The target is a bacterial DUF7768 domain-containing protein.

Target sequence: MVKRNLKCAGKVVFAALSKRNFYLREYIVKFILEKGGTPMCAFMMYSYFLLDTVDRKKLIDANNDLIRRSDELWVFGEITEGVEKEIELAKKLGQPIKYFDINEVIKSH

Starting minibinder sequence: PTLSPKDQAILDEYLYFADISAEAYRESAASGGPGSADMARFAGADYDAMMDKAEDLVRRKLN

All structures and binding outcomes described here are computed predictions, not measurements.

## Mutant 1: D46S and R60A

Both substitutions fall in the binder's second helix. Asp46 rests against target Phe22 and forms a salt bridge with Arg25, while binder Arg60 pairs with target Asp52. Together they are predicted to weaken binding, and the mutant cannot be placed reliably. Losing the salt bridges is a likely cause, though the effects cannot be separated. The starting design remains the baseline.

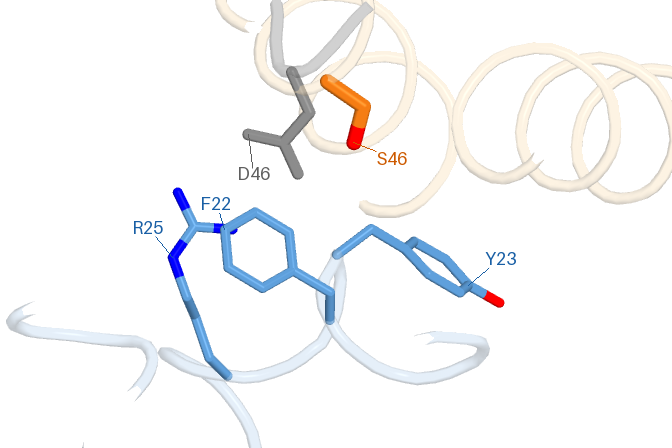
D46S overlaid on the baseline pose, with the old side chain in gray, the new one in orange, and target Phe22, Tyr23 and Arg25 in blue. Only one of the repeated predictions is pictured each time, with dashes for its possible hydrogen bonds; some don't hold up in repeat predictions, and the text doesn't count them.

## Mutant 2: E27R and S28T

In the binder's first helix, Glu27 has no stable target contact and Ser28 only grazes target Tyr23. Expected affinity is essentially unchanged, so neither substitution is kept. Arg27 hydrogen-bonds to target Tyr23 and Thr28 leans on it. These gains may be offset because Arg27 sits near the similarly charged target Arg20, and binder Glu13 loses its salt bridge to target Arg56.

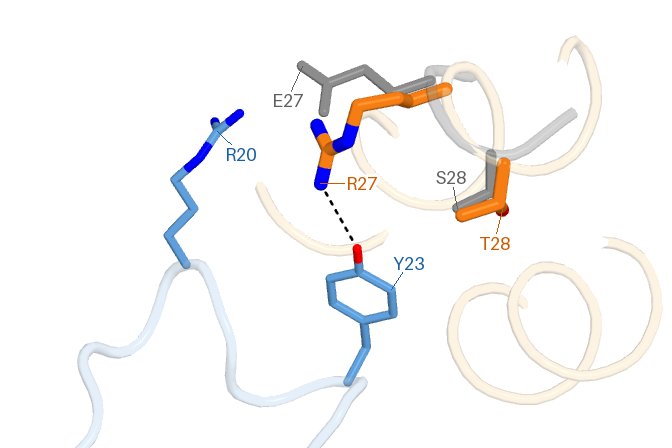
E27R and S28T beside target Arg20 and Tyr23.

## Mutant 3: Y14F

This substitution removes the hydroxyl from Tyr14, a first-helix residue that brushes target Leu51 and Asp52. It is expected to reduce affinity, and no dependable complex emerges. Such light contacts do not explain the loss, although it suggests that the hydroxyl matters. Tyr14 stays.

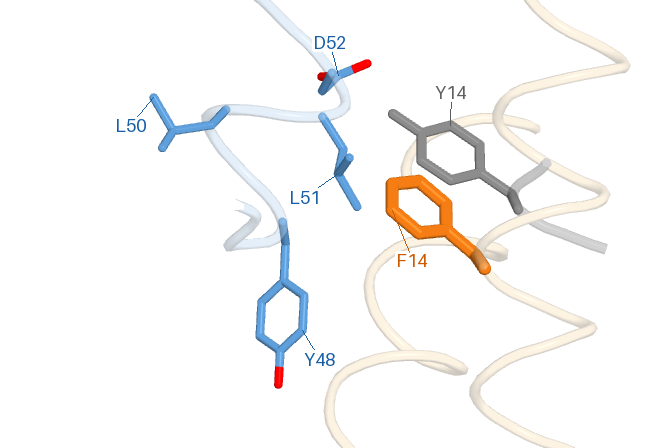
Y14F with target Tyr48, Leu50, Leu51 and Asp52.

## Mutant 4: A24K and G35H

Ala24, in the first helix, lies against target Tyr23, and Gly35, in the binder's loop, just reaches target Tyr27. The pair is predicted to strengthen binding and becomes the baseline.

Lys24 lies along target Arg20 and Tyr23, despite sharing the arginine's charge. His35 hydrogen-bonds to target Tyr27 and the Ile106 backbone, and nestles against Ile106 and His109. Binder Met39 loses contact with target Tyr23 and Tyr27 in this model. The larger side chains probably help by covering more surface, but neither can be credited alone.

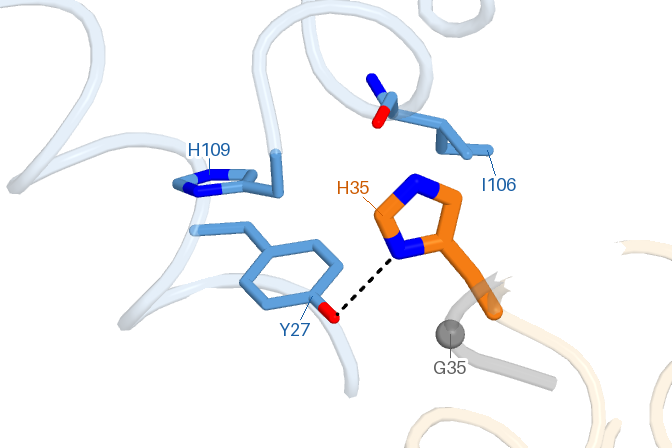
G35H with target Tyr27, Ile106 and His109.

## Mutant 5: D46L

Binder Asp46 now touches target Phe22 and Tyr23 while pairing with Arg25. Leucine here is expected to reduce affinity sharply, and it yields no trustworthy pose. It is roughly similar in shape but uncharged, so it probably leaves the target arginine without a partner. The baseline is unchanged.

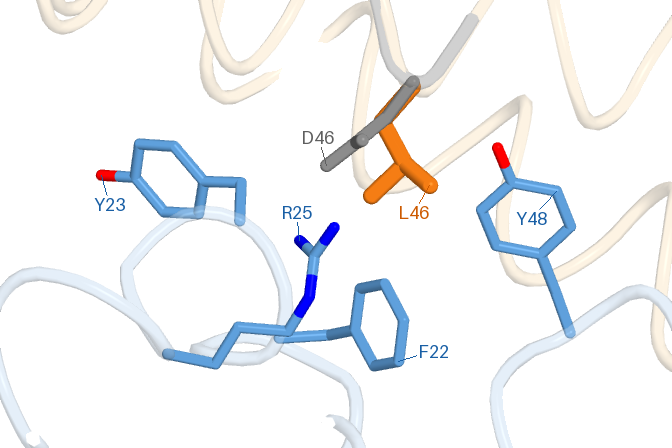
D46L among target Phe22, Tyr23, Arg25 and Tyr48.

## Mutant 6: M50R

Met50, in the second helix, sits against the rings of target Phe22 and Tyr48. The prediction is that arginine greatly weakens binding, with no reliable placement of the binder. A long, charged side chain may be hard to accommodate in this aromatic patch. The substitution is dropped.

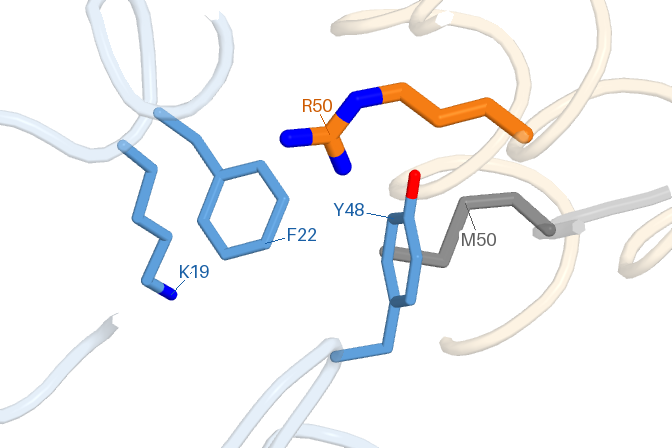
M50R near target Lys19, Phe22 and Tyr48.

## Mutant 7: D46V

Valine replaces the binder aspartate that contacts target Phe22, Tyr23 and Arg25. This is predicted to weaken binding, so Asp46 is retained. Val46 still touches both aromatic residues but cannot form the salt bridge, which suggests that packing alone is not enough here.

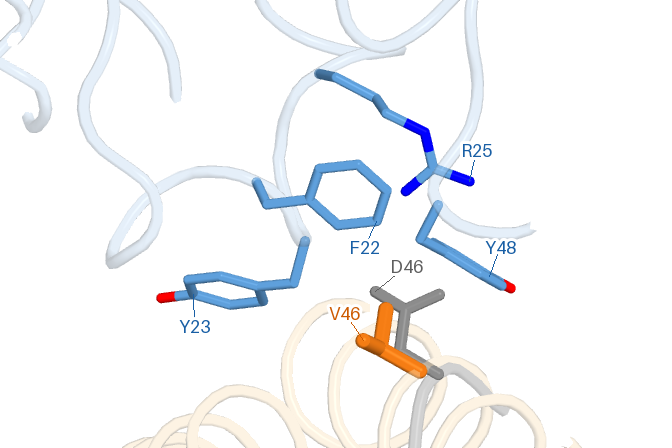
D46V with target Phe22, Tyr23, Arg25 and Tyr48.

## Mutant 8: E13Y

Glu13, in the first helix, forms a salt bridge with target Lys19. Exchanging it for tyrosine is expected to reduce affinity, and the baseline stands. The new ring lies against target Lys19 and Leu51, but that contact apparently does not repay the loss of the charge pair.

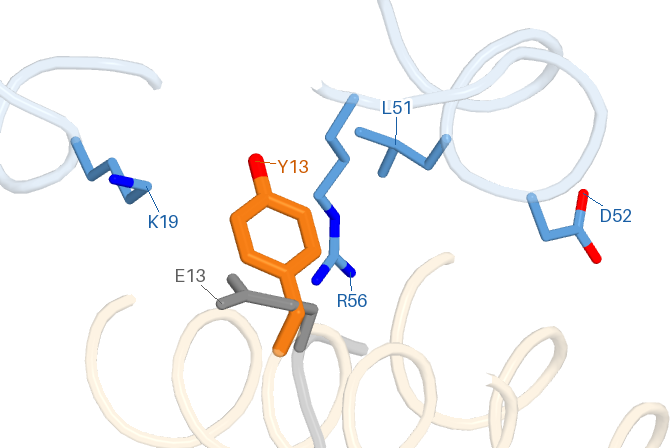
E13Y beside target Lys19, Leu51, Asp52 and Arg56.

## Mutant 9: F42K

Phe42, in the second helix, presses against target Tyr23 and Tyr27. With lysine in its place, binding is predicted to weaken greatly, and the bound arrangement is uncertain. Lysine probably gives up the broad contact of the ring without establishing a useful replacement. It is not carried forward.

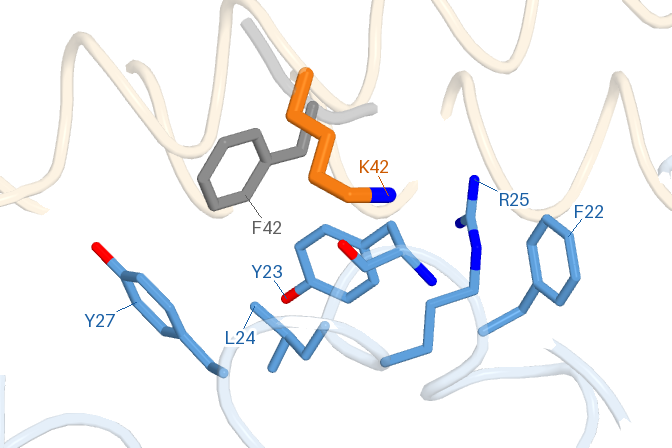
F42K overlaid on the baseline pose, with target Phe22, Tyr23, Leu24, Arg25 and Tyr27.

## Mutant 10: S28M

Binder Ser28 makes only glancing contact with target Tyr23. Methionine is expected to reduce affinity and is set aside. The longer side chain still hardly reaches the tyrosine, while binder His35 loses its packing and backbone hydrogen bond with target Ile106. The cost may therefore be indirect, through a shift at the binder's loop.

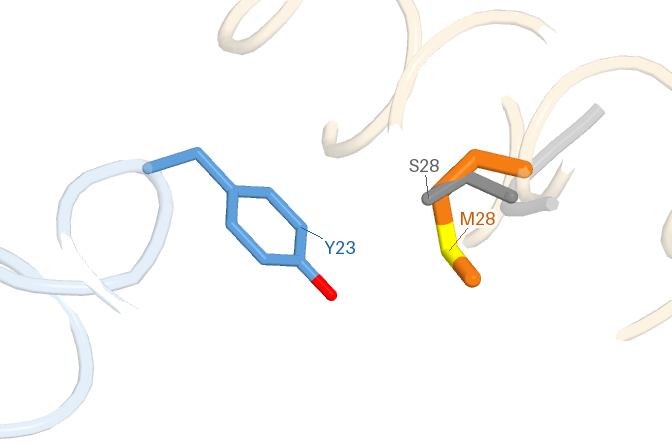
S28M next to target Tyr23.

## Mutant 11: M50A

This substitution trims the binder methionine that contacts target Phe22 and Tyr48 down to a methyl side chain. It is predicted to strengthen binding substantially, and the mutant becomes the baseline.

Ala50 itself only skims target Phe49. However, binder Tyr14 now packs against that residue and hydrogen-bonds to the backbone of target Leu51 and Asp52. Removing bulk probably lets this target loop settle closer, which would also fit the result with the long arginine.

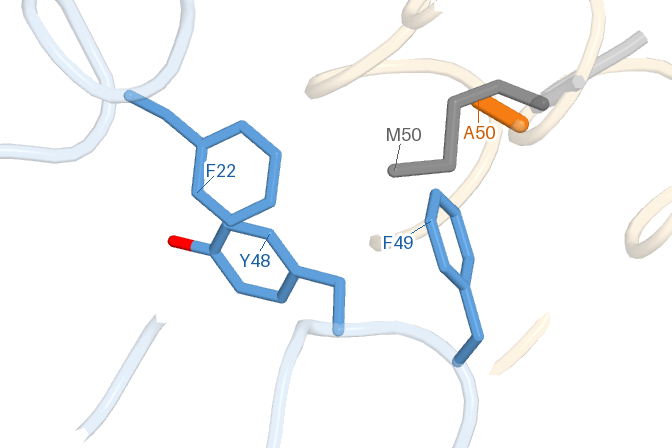
M50A with target Phe22, Tyr48 and Phe49.

## Mutant 12: E13I

In the new baseline, binder Glu13 pairs with target Lys19 and Arg56 and touches Leu51. A large reduction in affinity is expected with isoleucine, which gives no dependable pose. As with tyrosine, the likely problem is the missing negative charge beside basic target residues. Glu13 stays.

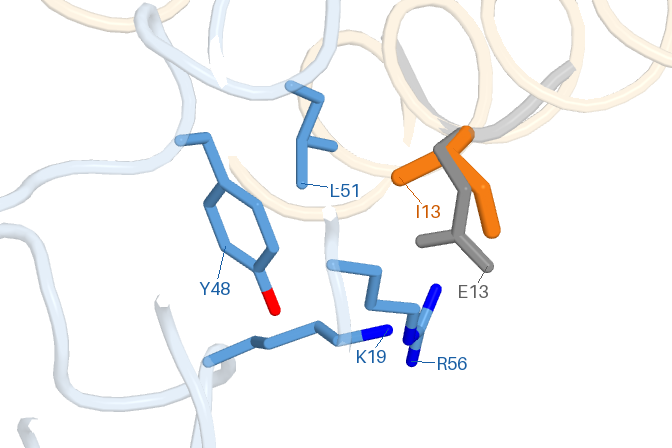
E13I overlaid on the baseline pose, near target Lys19, Tyr48, Leu51 and Arg56.

## Mutant 13: R60M

Arg60, near the binder's C-terminus, forms a salt bridge with target Asp52. Methionine leaves predicted binding about the same and is not adopted. Met60 makes no lasting target contact, but binder Glu13 gains contact with target Tyr48, and binder Asp56 no longer lies close to target Asp52. The bridge may be dispensable, or its loss may be balanced by reduced repulsion.

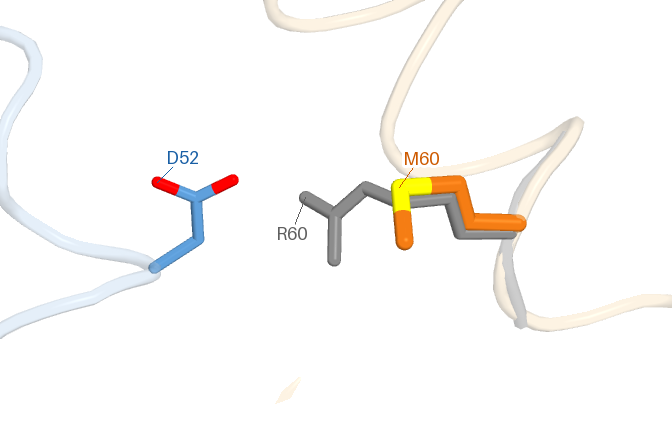
R60M beside target Asp52.

## Mutant 14: Y14E

Binder Tyr14 lies against target Phe49, Leu51 and Asp52, hydrogen-bonding to the backbone of the last two and to the Asp52 side chain. Glutamate is predicted to weaken binding severely, so tyrosine is kept.

Glu14 only grazes target Tyr48. Binder Lys53 gains contact with that residue, but binder Glu13 parts from target Leu51, and binder Phe17 and Ala49 from target Phe49. Losing the ring and hydroxyl probably loosens the hold on the whole loop.

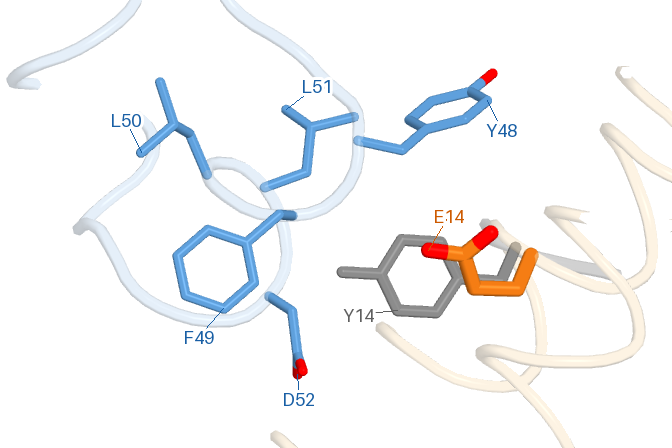
Y14E with target Tyr48, Phe49, Leu50, Leu51 and Asp52.

## Mutant 15: K53F

Lys53, in the second helix, rests on target Phe49, hydrogen-bonds to its backbone and pairs with Asp52. Phenylalanine is expected to reduce affinity, leaving the baseline in place. Its ring meets target Tyr48 and Phe49 but cannot make either polar interaction. Binder Tyr14 also trades its packing with target Phe49 and its Leu51 backbone bond for contacts with Tyr48. The lysine seems to help position this loop.

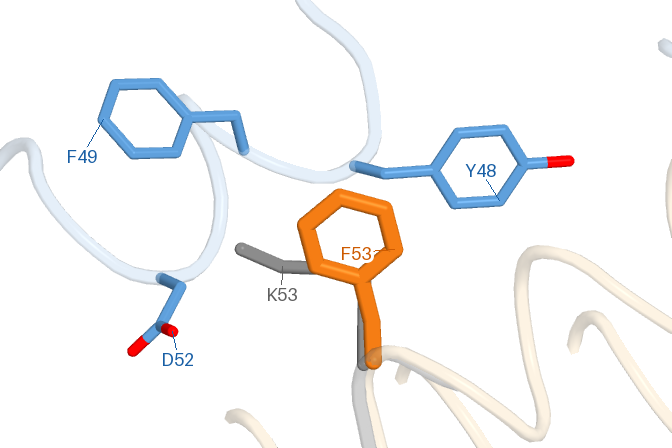
K53F near target Tyr48, Phe49 and Asp52.

## Mutant 16: F42R

Arginine replaces the binder phenylalanine that lies against target Tyr23 and Tyr27. The substitution is expected to enhance affinity and joins the baseline.

Arg42 runs along target Glu26 and Tyr27 and forms a salt bridge with Glu26. Binder Asp38 gains a hydrogen bond to target Tyr27, while binder His35 loses its bonds to that residue and the target Ile106 backbone. Since lysine carries the same charge, arginine's advantage probably comes from its longer reach and flat guanidinium group.

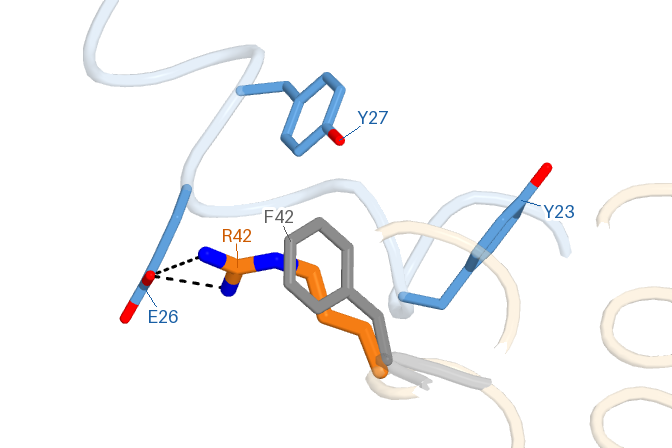
F42R with target Tyr23, Glu26 and Tyr27.

## Mutant 17: D38I and D46I

In the second helix, Asp38 hydrogen-bonds to target Tyr27, and Asp46 contacts target Phe22, Tyr23 and Arg25. Changing both to isoleucine is predicted to weaken binding greatly, and no reliable complex results. The loss fits the other replacements of Asp46, so the share due to Asp38 is unknown. Both aspartates stay.

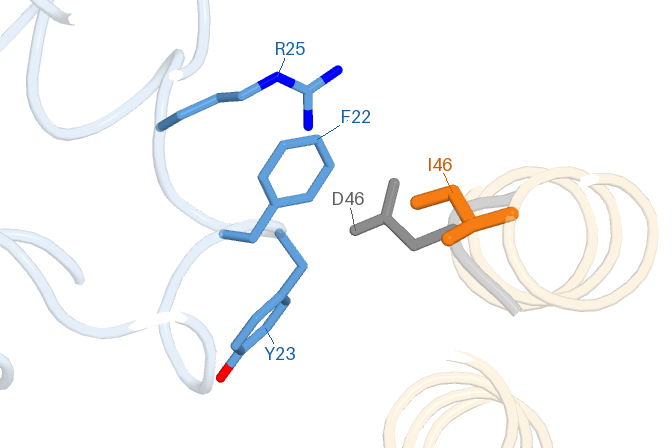
D46I beside target Phe22, Tyr23 and Arg25.

## Mutant 18: H35Y

His35, in the binder's loop, touches target Tyr27, Ile106 and His109. Little change in affinity is expected from tyrosine, and histidine is retained. Tyr35 keeps contact with target Tyr27 and His109, and its new hydrogen bond to the His109 backbone may compensate for lost packing against Ile106.

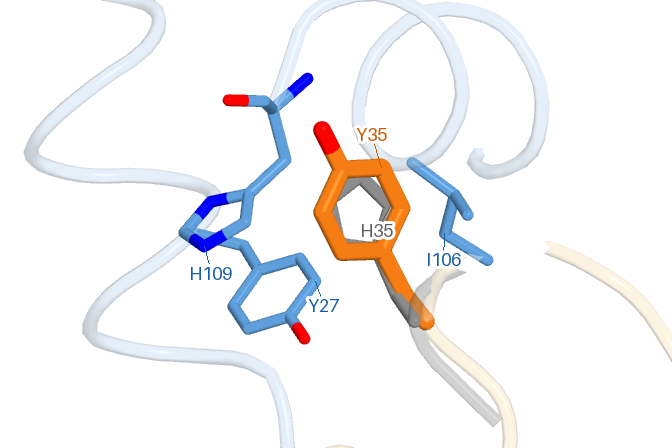
H35Y with target Tyr27, Ile106 and His109.

## Mutant 19: M39Y

In this baseline, Met39 of the second helix sits among target Tyr23, Leu24, Tyr27 and Ile106. Tyrosine is predicted to weaken binding sharply, and the binder cannot be positioned with confidence. A rigid ring with a polar tip probably fits this hydrophobic pocket less well than flexible methionine, which is kept.

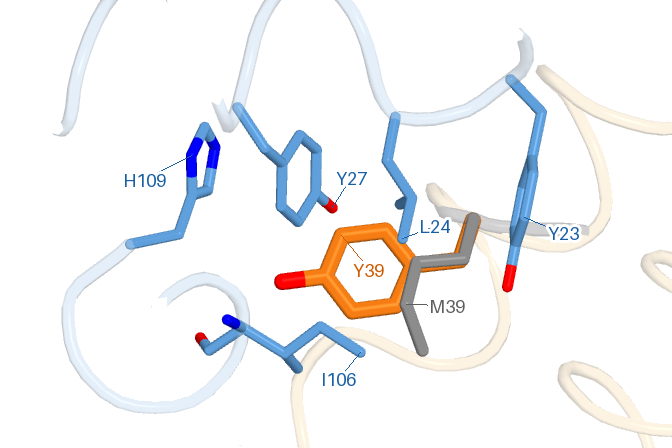
M39Y overlaid on the baseline pose, among target Tyr23, Leu24, Tyr27, Ile106 and His109.

## The final design

Mutant 16 is the best overall. It carries A24K, G35H, F42R and M50A, and is predicted to bind much more strongly than the starting design, with a confidently modelled interface.

Final sequence: PTLSPKDQAILDEYLYFADISAEKYRESAASGGPHSADMARRAGADYDAAMDKAEDLVRRKLN

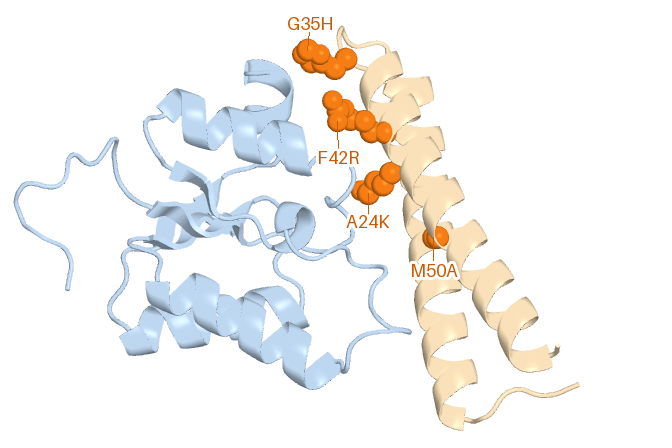
The final complex, with the target in pale blue, the binder in pale orange and the side chains that differ from the start as orange spheres.

## What the target wants

The predictions favor matched charges: binder Glu13 with target Lys19, binder Arg42 with target Glu26, binder Asp46 with target Arg25, and binder Lys53 with target Asp52. They disfavor hydrophobic or aromatic replacements at binder positions 13, 46 and 53, and lysine at 42.

Along the target loop from Tyr48 to Asp52, they favor a small side chain at binder position 50 and tyrosine at 14, where it offers both packing and hydrogen bonds. Long side chains at 50 are disfavored, as are phenylalanine and glutamate at 14.

Around target Tyr23, Tyr27 and Ile106, the models prefer methionine to tyrosine at binder position 39 and a small residue to methionine at 28. Binder Lys24 and His35 are supported only as a pair. There is more latitude at binder positions 35 and 60, where tyrosine and methionine, respectively, leave predicted affinity about the same.